Client: Which surface of the target, an RNA polymerase sigma-70 factor from Bacillales, does my minibinder cover?

Target sequence: MRELMRLYGDYLTRLAYVYVKNWSNAEDIVQDVFIKYFSAQQYRGEASVKTYLAKMTIHKSCDHLRSVKNRLRILENFWKSKKDTMPSSEQQTLKKLEQHAIAKAVLALPIKYREVIVLFYYEELTSLEIATLLDTSENTIKTRLRRGRQLLKTSLSELNLRGDFL

Starting binder: MSERYSFEEAYEFMLRAMKSFVRYNGSPAYEDAYREEFEEDFSEFVSALKEKGKEEISFEDVMMFLIAFFLQYVSADELEAFFRSYFGR

Predicted structure:
């Protein structure tokens, strides 16, 4: 367990963060992935343990997003928000560090473009490797990369224009 | 809340919220892409309700839809901050 966590823990955490956009939740998801992987004892000579763990991480990240319990908690907080309760300034400072213009623009992409942009440019996977990871065609990945790049170009151009006027 | 919405009223309410969210999240260039996802998700949502014989949507169900949709783009804390801004809470 500790050897795989050292080899892949940071990579898997960055991958989970692409979906859940919260480091604590991303770390918890990756911990659960390793617990499930070792408790299920399912490793039986798959070609890449890295790819297998990455697929599990993506699946659990999507499950986190779809969690009915998490959504109900948010709804309950909405009804209780008559109190003026703000996130701490420390949390806001951490959010500002994550809001560099390029990083913010990438993280605001719809998930289907965000995931391929991050995997291609930041994790340096090929289009074919991304297609295998996401269980889709290489042609689909290339199309999503093309559209993702165009969305980013437009977004960054608009931020620069607005910055020039401030 | 016991408020009820027709599908058309729910669509308009949710679409306004989605457009405001795109601006709040700093992503006005992405509005068309967000709308594509919204239209697909809303169509599936309505189809599921119609299969159950429902002709109206509760405010709670509207909010659960919006929460599920927006969590694809932001953390829960960021979403709660948006709701405070948008709903005046």
């Amino acid at each position: 367990m500790r050897e795989l966590m050292r080899l892949y823990g940071d990579y898997l955490t960055r991958l989970a963060y692409v979906y859940v956009k919260n480091w604590s939740n991303a770390e918890d998801i990756v911990q659960d992935v390793f617990i499930k992987y070792f408790s299920a004892q399912q490793y039986r000579g798959e070609a890449s343990v890295k790819t297998y763990l990455a697929k599990m991480t993506i699946h659990k990240s999507c499950d986190h997003l779809r969690s009915v319990k998490n959504r109900l908690r948010i709804l309950e907080n909405f009804w209780k928000s008559k109190k003026d309760t703000m996130p701490s300034s420390e949390q806001q400072t951490l959010k500002k560090l994550e809001q560099h213009a390029i990083a913010k623009a990438v993280l605001a992409l719809p998930i289907k473009y965000r995931e391929v942009i991050v995997l291609f440019y930041y994790e340096e996977l090929t289009s074919l490797e991304i297609a295998t990871l996401l269980d889709t065609s290489e042609n689909t990945i290339k199309t999503r990369l093309r559209r993702g790049r165009q969305l980013l170009k437009t977004s960054l151009s608009e931020l620069n224009l607005r910055g020039d006027f401030l | 809340m016991s408020e009820r919405y027709s599908f058309e009223e729910a669509y308009e309410f949710m679409l306004r919220a989605m457009k405001s969210f795109v601006r709040y999240n700093g992503s006005p260039a992405y509005e068309d892409a967000y709308r594509e996802e919204f239209e697909e998700d809303f169509s599936e949502f309505v189809s599921a309700l119609k299969e159950k014989g429902k002709e109206e949507i509760s405010f709670e169900d509207v909010m659960m839809f919006l929460i599920a949709f927006f969590l694809q783009y932001v953390s829960a804390d960021e979403l709660e901050a948006f709701f405070r801004s948008y709903f005046g809470r």

Consultant: A mostly helical one. Binder helices 3 and 4 cover the target's Arg71, Ile74, Leu75 and Phe78, while helix 2 lies against its Ala108, Pro110 and Leu151, beside Lys112 and Arg147. All structures and binding effects here are computed predictions, with no experimental measurement behind them.

Client: Take glycine in place of binder Ala68, arginine in place of Glu78 and asparagine in place of Gly88. Ala68 rests on target Arg71, Glu78 grazes Lys95, and Gly88 has no steady contact.

Consultant: That is a predicted gain, and this variant becomes the reference. Gly68 only brushes target Arg71, Arg78 has no lasting partner and Asn88 skims Lys82, so the contacts don't explain it.

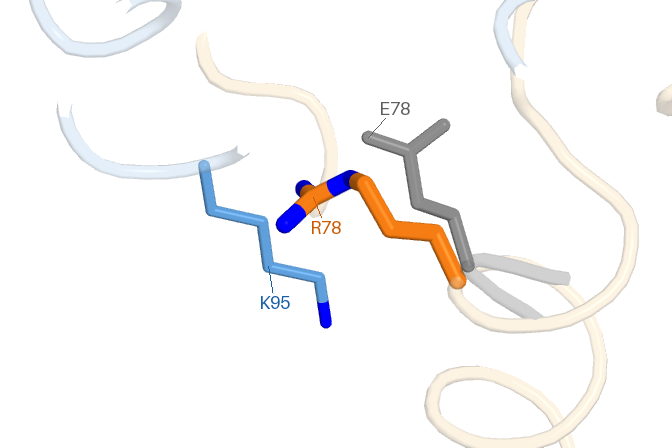
Arginine (new, orange) in place of binder Glu78 (old, gray), with target Lys95 (blue). The close-ups each come from a single predicted structure, whose polar contacts are dashed; the description keeps to bonds found in a majority of the models.

Client: What about proline in place of Ala29, valine in place of Leu71 and methionine in place of Glu80? These touch target Thr154 and Ser155, Ile74, and Asn77, respectively.

Consultant: The predicted loss is large, with no reliable pose. Proline may disturb helix 2, or valine may fall short of target Ile74.

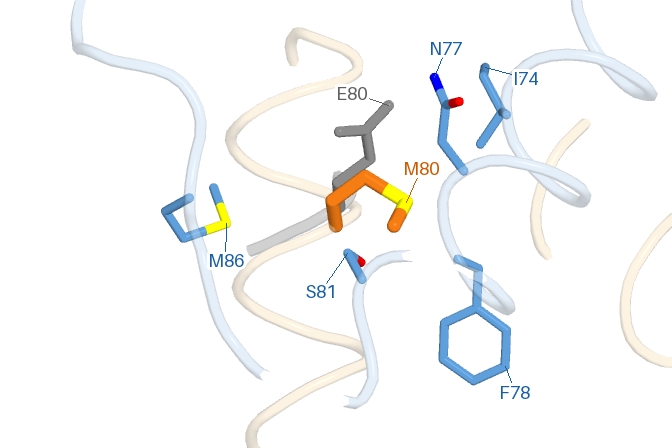
Methionine in place of binder Glu80, with target Ile74, Asn77, Phe78, Ser81 and Met86.

Client: And phenylalanine in place of both Pro28 and Ala33, with asparagine in place of Glu80? Pro28 grazes target Glu158, Ala33 meets Pro110 and Leu151, and Glu80 hydrogen-bonds to Asn77.

Consultant: These are predicted to be very damaging, leaving the placement uncertain. Perhaps a ring cannot fit where the small Ala33 sits.

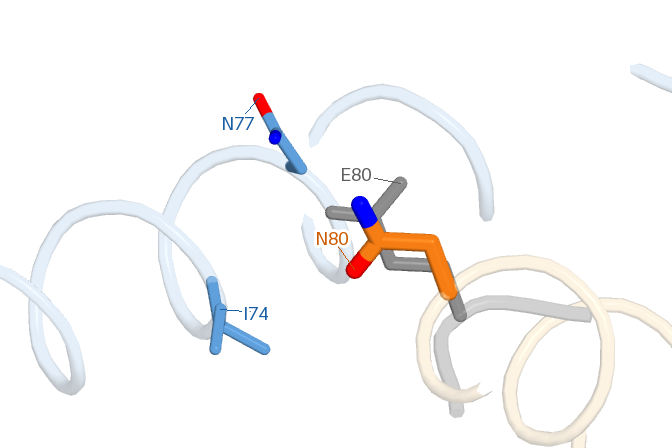
Asparagine in place of binder Glu80, with target Ile74 and Asn77.

Client: Consider arginine in place of Leu71, tryptophan in place of both Tyr73 and Arg84, and leucine in place of Phe87. Leu71 covers target Ile74; Tyr73 meets Lys21, Leu109 and Pro110; Arg84 brushes Ser81; Phe87 lies against Phe78.

Consultant: A large predicted loss follows, and no dependable complex emerges. Putting a charge against hydrophobic target Ile74 is one possible cause.

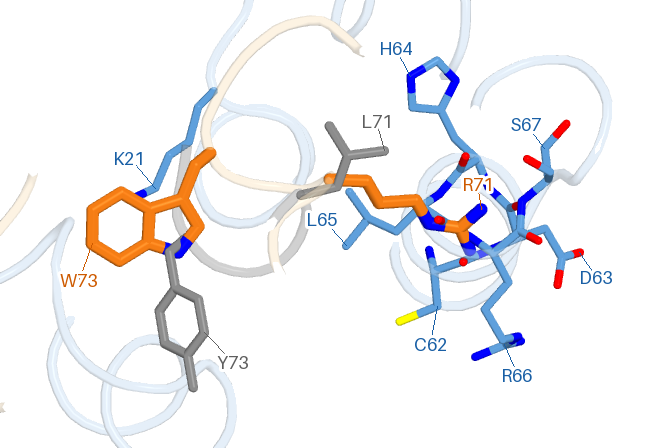
Tryptophan in place of binder Tyr73 and arginine in place of Leu71, overlaid on the reference pose, with target Lys21 and Cys62 through Ser67.

Client: How about phenylalanine in place of Ser27 and leucine in place of Glu80? The loop serine just reaches target Ala108, and the glutamate bonds to Asn77.

Consultant: The pair is predicted to be advantageous and joins the reference. Phe27 spreads over target Lys104, Ala105 and Ala108, while Leu80 trades the hydrogen bond for packing against Ile74, Asn77 and Phe78. Both plausibly bury more nonpolar surface, though their shares can't be separated.

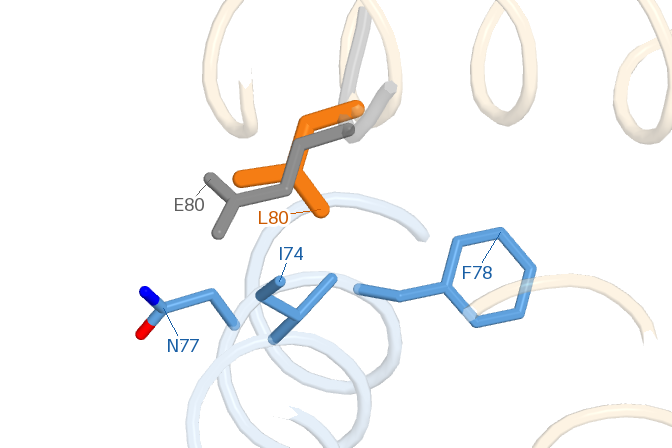
Leucine in place of binder Glu80, with target Ile74, Asn77 and Phe78.

Client: Suppose we put aspartate in place of Met64 and asparagine in place of Ser75. The methionine lies across target Arg71, Leu72 and Leu75; the serine grazes Lys21.

Consultant: That brings a heavy predicted loss. Asp64 forms salt bridges with target Lys69 and Arg73, but the pose shifts and binder Glu60 and Met63 leave target Leu75. Asn75 only skims Val20 and Lys21. Charge pairing seems a poor trade for hydrophobic packing here.

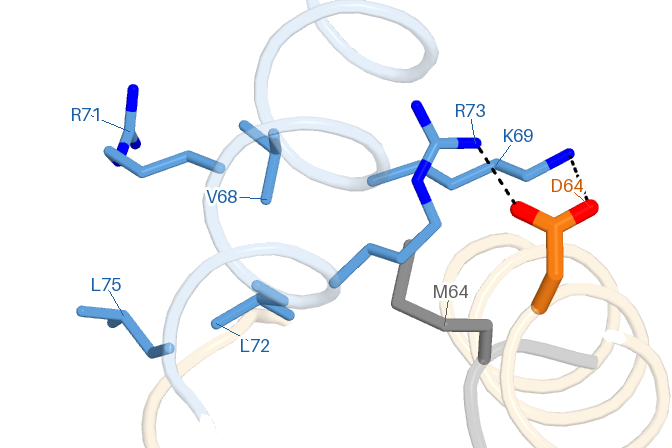
Aspartate in place of binder Met64, with target Val68, Lys69, Arg71, Leu72, Arg73 and Leu75.

Client: What if those same substitutions come with threonine in place of Ile67, which contacts target Arg71, Ile74 and Leu75?

Consultant: This too is predicted to be strongly damaging. The binder shifts, Asp64 pairs with the same basic residues, and Thr67 lands on target Lys69 and Leu72. Binder Met63 loses target Leu75 and Phe78, again suggesting disrupted hydrophobic packing.

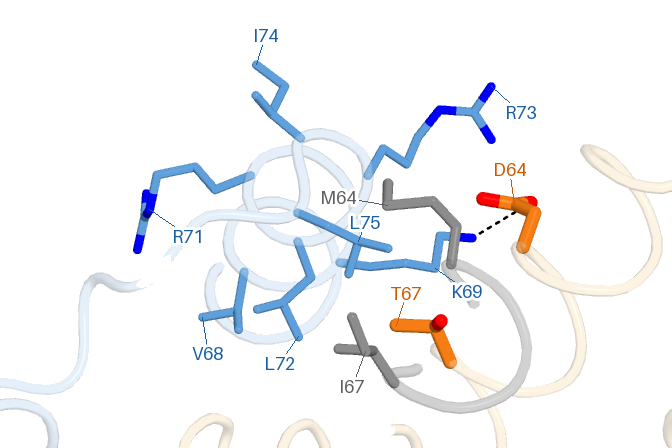
Aspartate in place of binder Met64 and threonine in place of Ile67, with target Val68, Lys69 and Arg71 through Leu75.

Client: What happens with valine in place of Pro28, which brushes target Glu158, and tyrosine in place of Glu60, which leans on Leu75?

Consultant: The result is a large predicted loss. Val28 has no steady partner, and Tyr60 reaches target Leu72 and Leu75. However, binder Phe27 loses target Lys104 and Ala105, and Met64 loses Leu75, so the added contact may cost better ones.

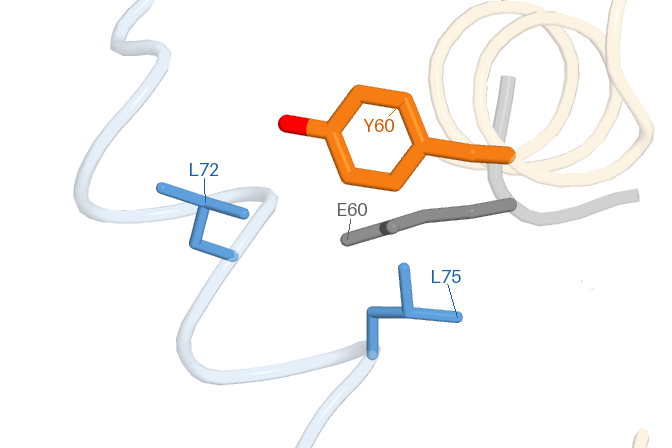
Tyrosine in place of binder Glu60, with target Leu72 and Leu75.

Client: Take lysine in place of Met14, leucine in place of Phe27, alanine in place of Gly68 and glutamate in place of Leu80. Met14 has no steady target contact, Gly68 grazes target Arg71, and the others pack around Ala108 and Phe78, respectively.

Consultant: The set is predicted to be severely damaging, without a trustworthy pose. Weaker packing at both patches could be responsible, or Lys14 could unsettle the binder's fold.

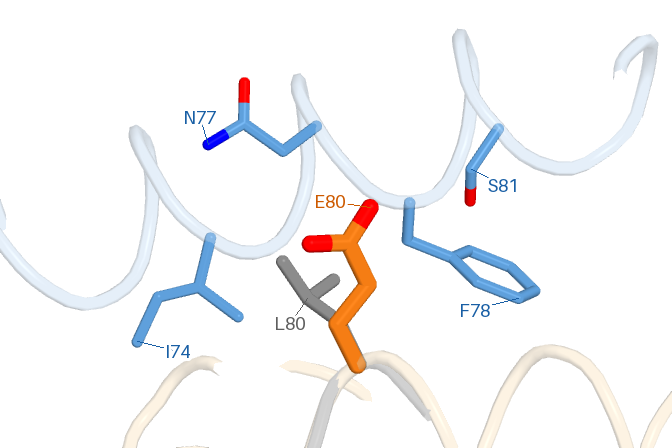
Glutamate in place of binder Leu80, overlaid on the reference pose, with target Ile74, Asn77, Phe78 and Ser81.

Client: And keeping Met14, with those other substitutions plus glutamate in place of Arg78, which has no stable target contact?

Consultant: The predicted loss is still large. Leu27 keeps only target Ala108, and Glu80 bonds to Asn77 but gives up Ile74 and Phe78. Ala68 rests on Arg71, and Glu78 stays unpartnered. Reduced nonpolar coverage is the likely cost.

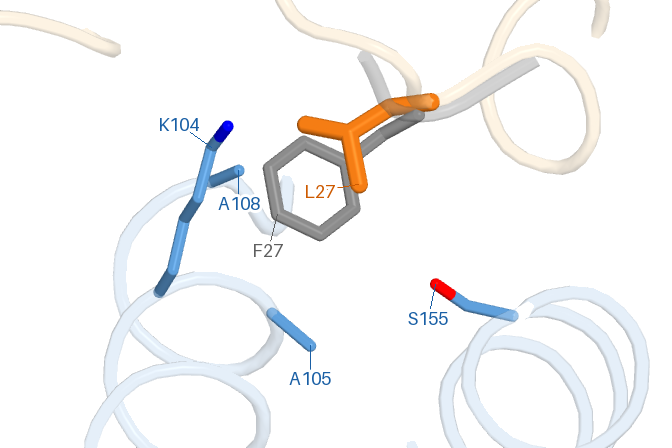
Leucine in place of binder Phe27, with target Lys104, Ala105, Ala108 and Ser155.

Client: What of lysine in place of Glu3, aspartate in place of Met64 and glutamate in place of Tyr73? Glu3 has no steady contact, Met64 covers target Arg71, Leu72 and Leu75, and Tyr73 covers Leu109 and Pro110.

Consultant: Together they are predicted to be highly damaging. Glu73 bonds to target Ile111's backbone and pairs with Arg114, but drops the ring's packing. Asp64 again finds Lys69 and Arg73. The pose shifts, as in every Asp64 variant, which implicates that residue without isolating it.

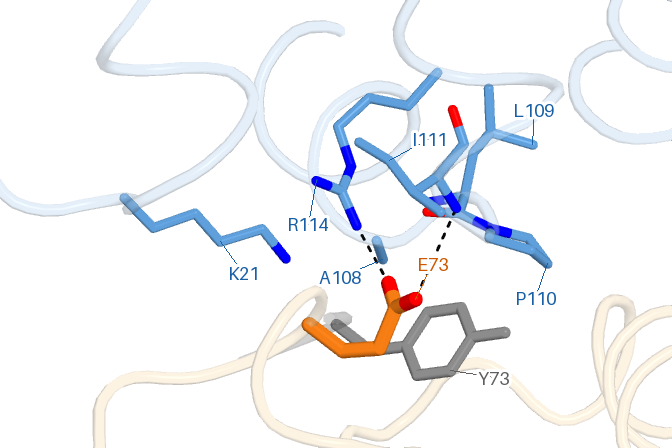
Glutamate in place of binder Tyr73, with target Lys21, Ala108 through Ile111, and Arg114.

Client: Consider glutamate in place of Arg16, glutamine in place of Lys52, threonine in place of Ile67 and asparagine in place of Ser75. Arg16 and Lys52 lack steady contacts, Ile67 meets target Arg71, Ile74 and Leu75, and Ser75 grazes Lys21.

Consultant: Here there is a predicted gain, and the reference takes all these substitutions. Glu16 and Gln52 remain unpartnered, Thr67 keeps target Arg71 and Ile74, and Asn75 hydrogen-bonds to Lys21's backbone. Binder Arg84 also engages target Asn77's backbone and Phe78. Those new bonds may help, and the earlier losses with Thr67 and Asn75 probably reflect the accompanying Asp64.

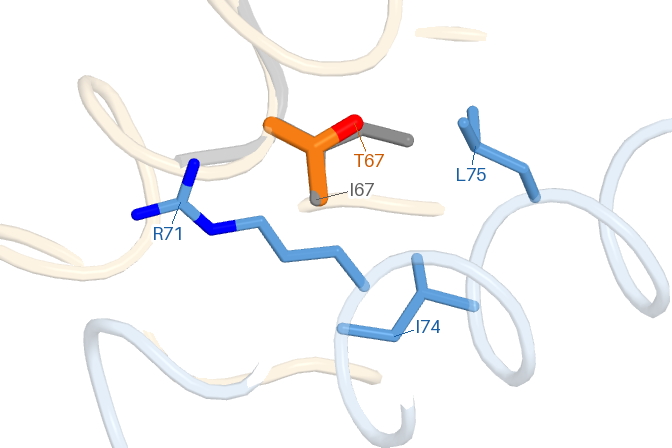
Threonine in place of binder Ile67, with target Arg71, Ile74 and Leu75.

Client: How about glutamate in place of Pro28, aspartate in place of Glu37 and valine in place of Ala76? Pro28 skims target Glu158 and Arg162, Glu37 pairs with Lys112, and Ala76 touches Ile74.

Consultant: They produce a steep predicted loss. Asp37 retains the salt bridge and Glu28 holds nothing steadily, but the pose shifts, taking Val76 to target Val68. Valine may be too bulky beside Ile74.

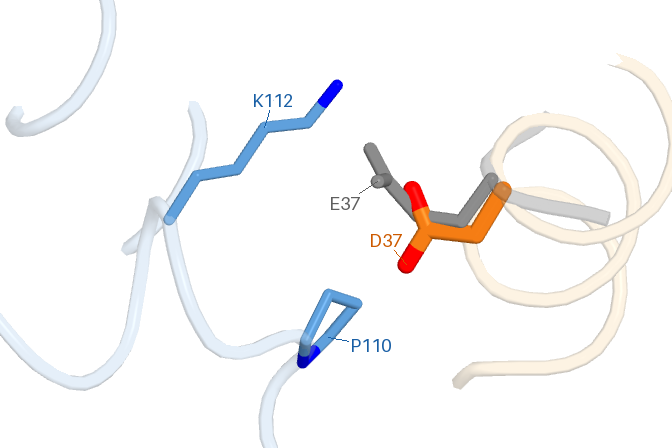
Aspartate in place of binder Glu37, with target Pro110 and Lys112.

Client: Suppose we use tryptophan in place of Pro28, isoleucine in place of Tyr30, methionine in place of Phe83 and glutamate in place of Arg84. Pro28 grazes target Glu158, Tyr30 bonds to Ala105's backbone and packs against Leu109 and Leu151, and the others contact Phe78.

Consultant: That is predicted to be very damaging, and the binding position is unresolved. Isoleucine lacks tyrosine's ring and hydroxyl, which may matter, but no substitution can be singled out.

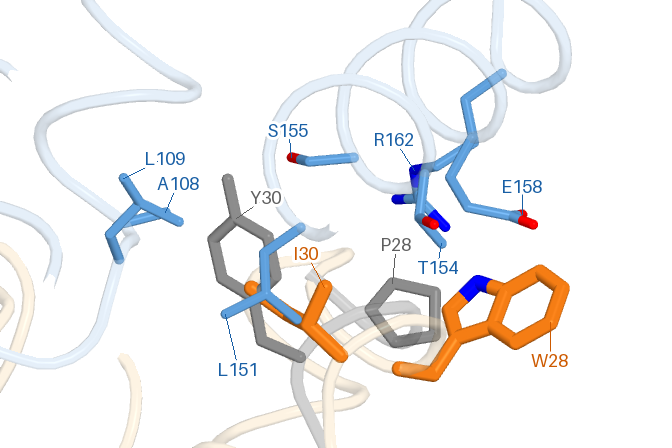
Isoleucine in place of binder Tyr30 and tryptophan in place of Pro28, with target Ala108, Leu109, Leu151, Thr154, Ser155, Glu158 and Arg162.

Client: What about leucine in place of Ala76, against target Ile74, and valine in place of Phe83, against Phe78?

Consultant: No convincing pose emerges, and the predicted loss is large. Leucine may crowd target Ile74, as suspected for Val76, while Val83 removes an aromatic partner for Phe78.

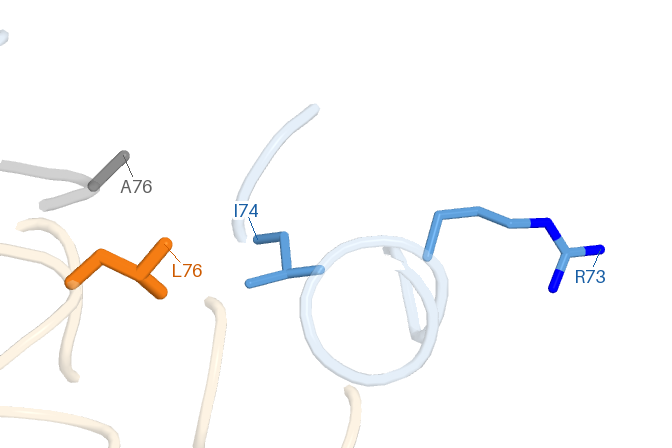
Leucine in place of binder Ala76, with target Arg73 and Ile74.

Client: And methionine in place of both Phe27 and Leu80, alanine in place of Gly68 and phenylalanine in place of Leu79? Phe27 covers target Lys104, Ala105 and Ala108, and Leu80 covers Ile74, Asn77 and Phe78. Gly68 grazes Arg71, and Leu79 grazes Ile74.

Consultant: A major predicted loss results, with no settled placement. Flexible methionines may fill these sites less well, though the cause is uncertain.

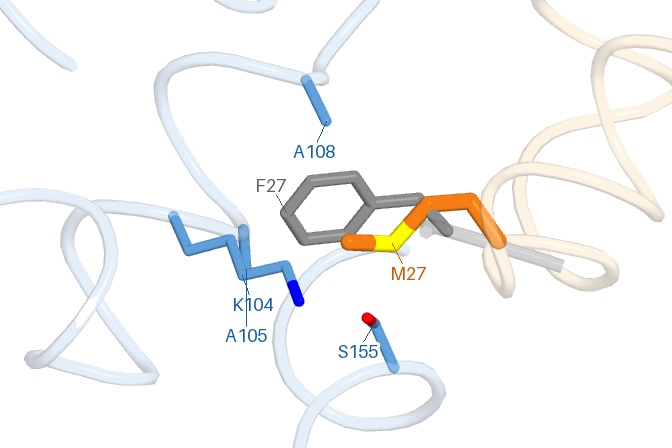
Methionine in place of binder Phe27, with target Lys104, Ala105, Ala108 and Ser155.

Client: Which design comes out best?

Consultant: The reference carrying Glu16, Phe27, Gln52, Thr67, Gly68, Asn75, Arg78, Leu80 and Asn88. It shows a large predicted gain over the start, with a confidently modelled interface.

Final sequence: MSERYSFEEAYEFMLEAMKSFVRYNGFPAYEDAYREEFEEDFSEFVSALKEQGKEEISFEDVMMFLTGFFLQYVNADRLLAFFRSYFNR

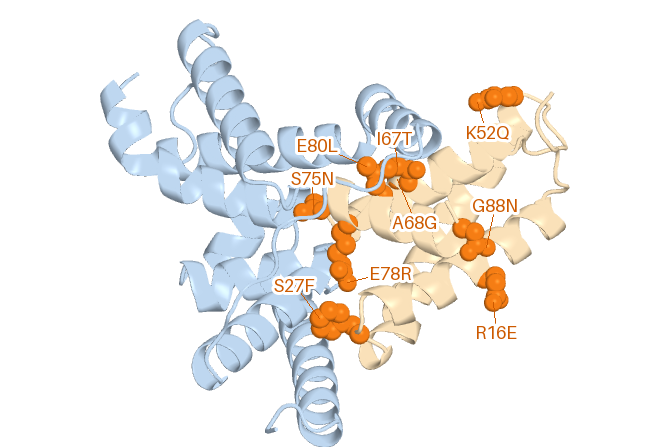
The final complex, with the target pale blue, the binder pale orange and side chains that differ from the start as orange spheres.

Client: So what does this target want from a binder?

Consultant: The predictions favor nonpolar coverage of both patches. Target Leu72, Ile74, Leu75 and Phe78 suit the binder's aliphatic Met63, Met64, Leu71 and Leu80 and aromatic Phe83 and Phe87. The surface around target Ala105, Ala108, Pro110 and Leu151 suits the rings of binder Phe27, Tyr30, Tyr34 and Tyr73.

Polar groups complete the fit: binder Tyr30, Tyr34, Asn75 and Arg84 hydrogen-bond to target backbone, while acidic Glu36 and Glu37 meet target Arg147 and Lys112.

The predictions argue against enlarging binder Ala33 or Ala76, replacing Pro28, removing interface rings, or trading hydrophobic packing for salt bridges, especially at Met64. Since substitutions always come in groups, each preference remains an inference.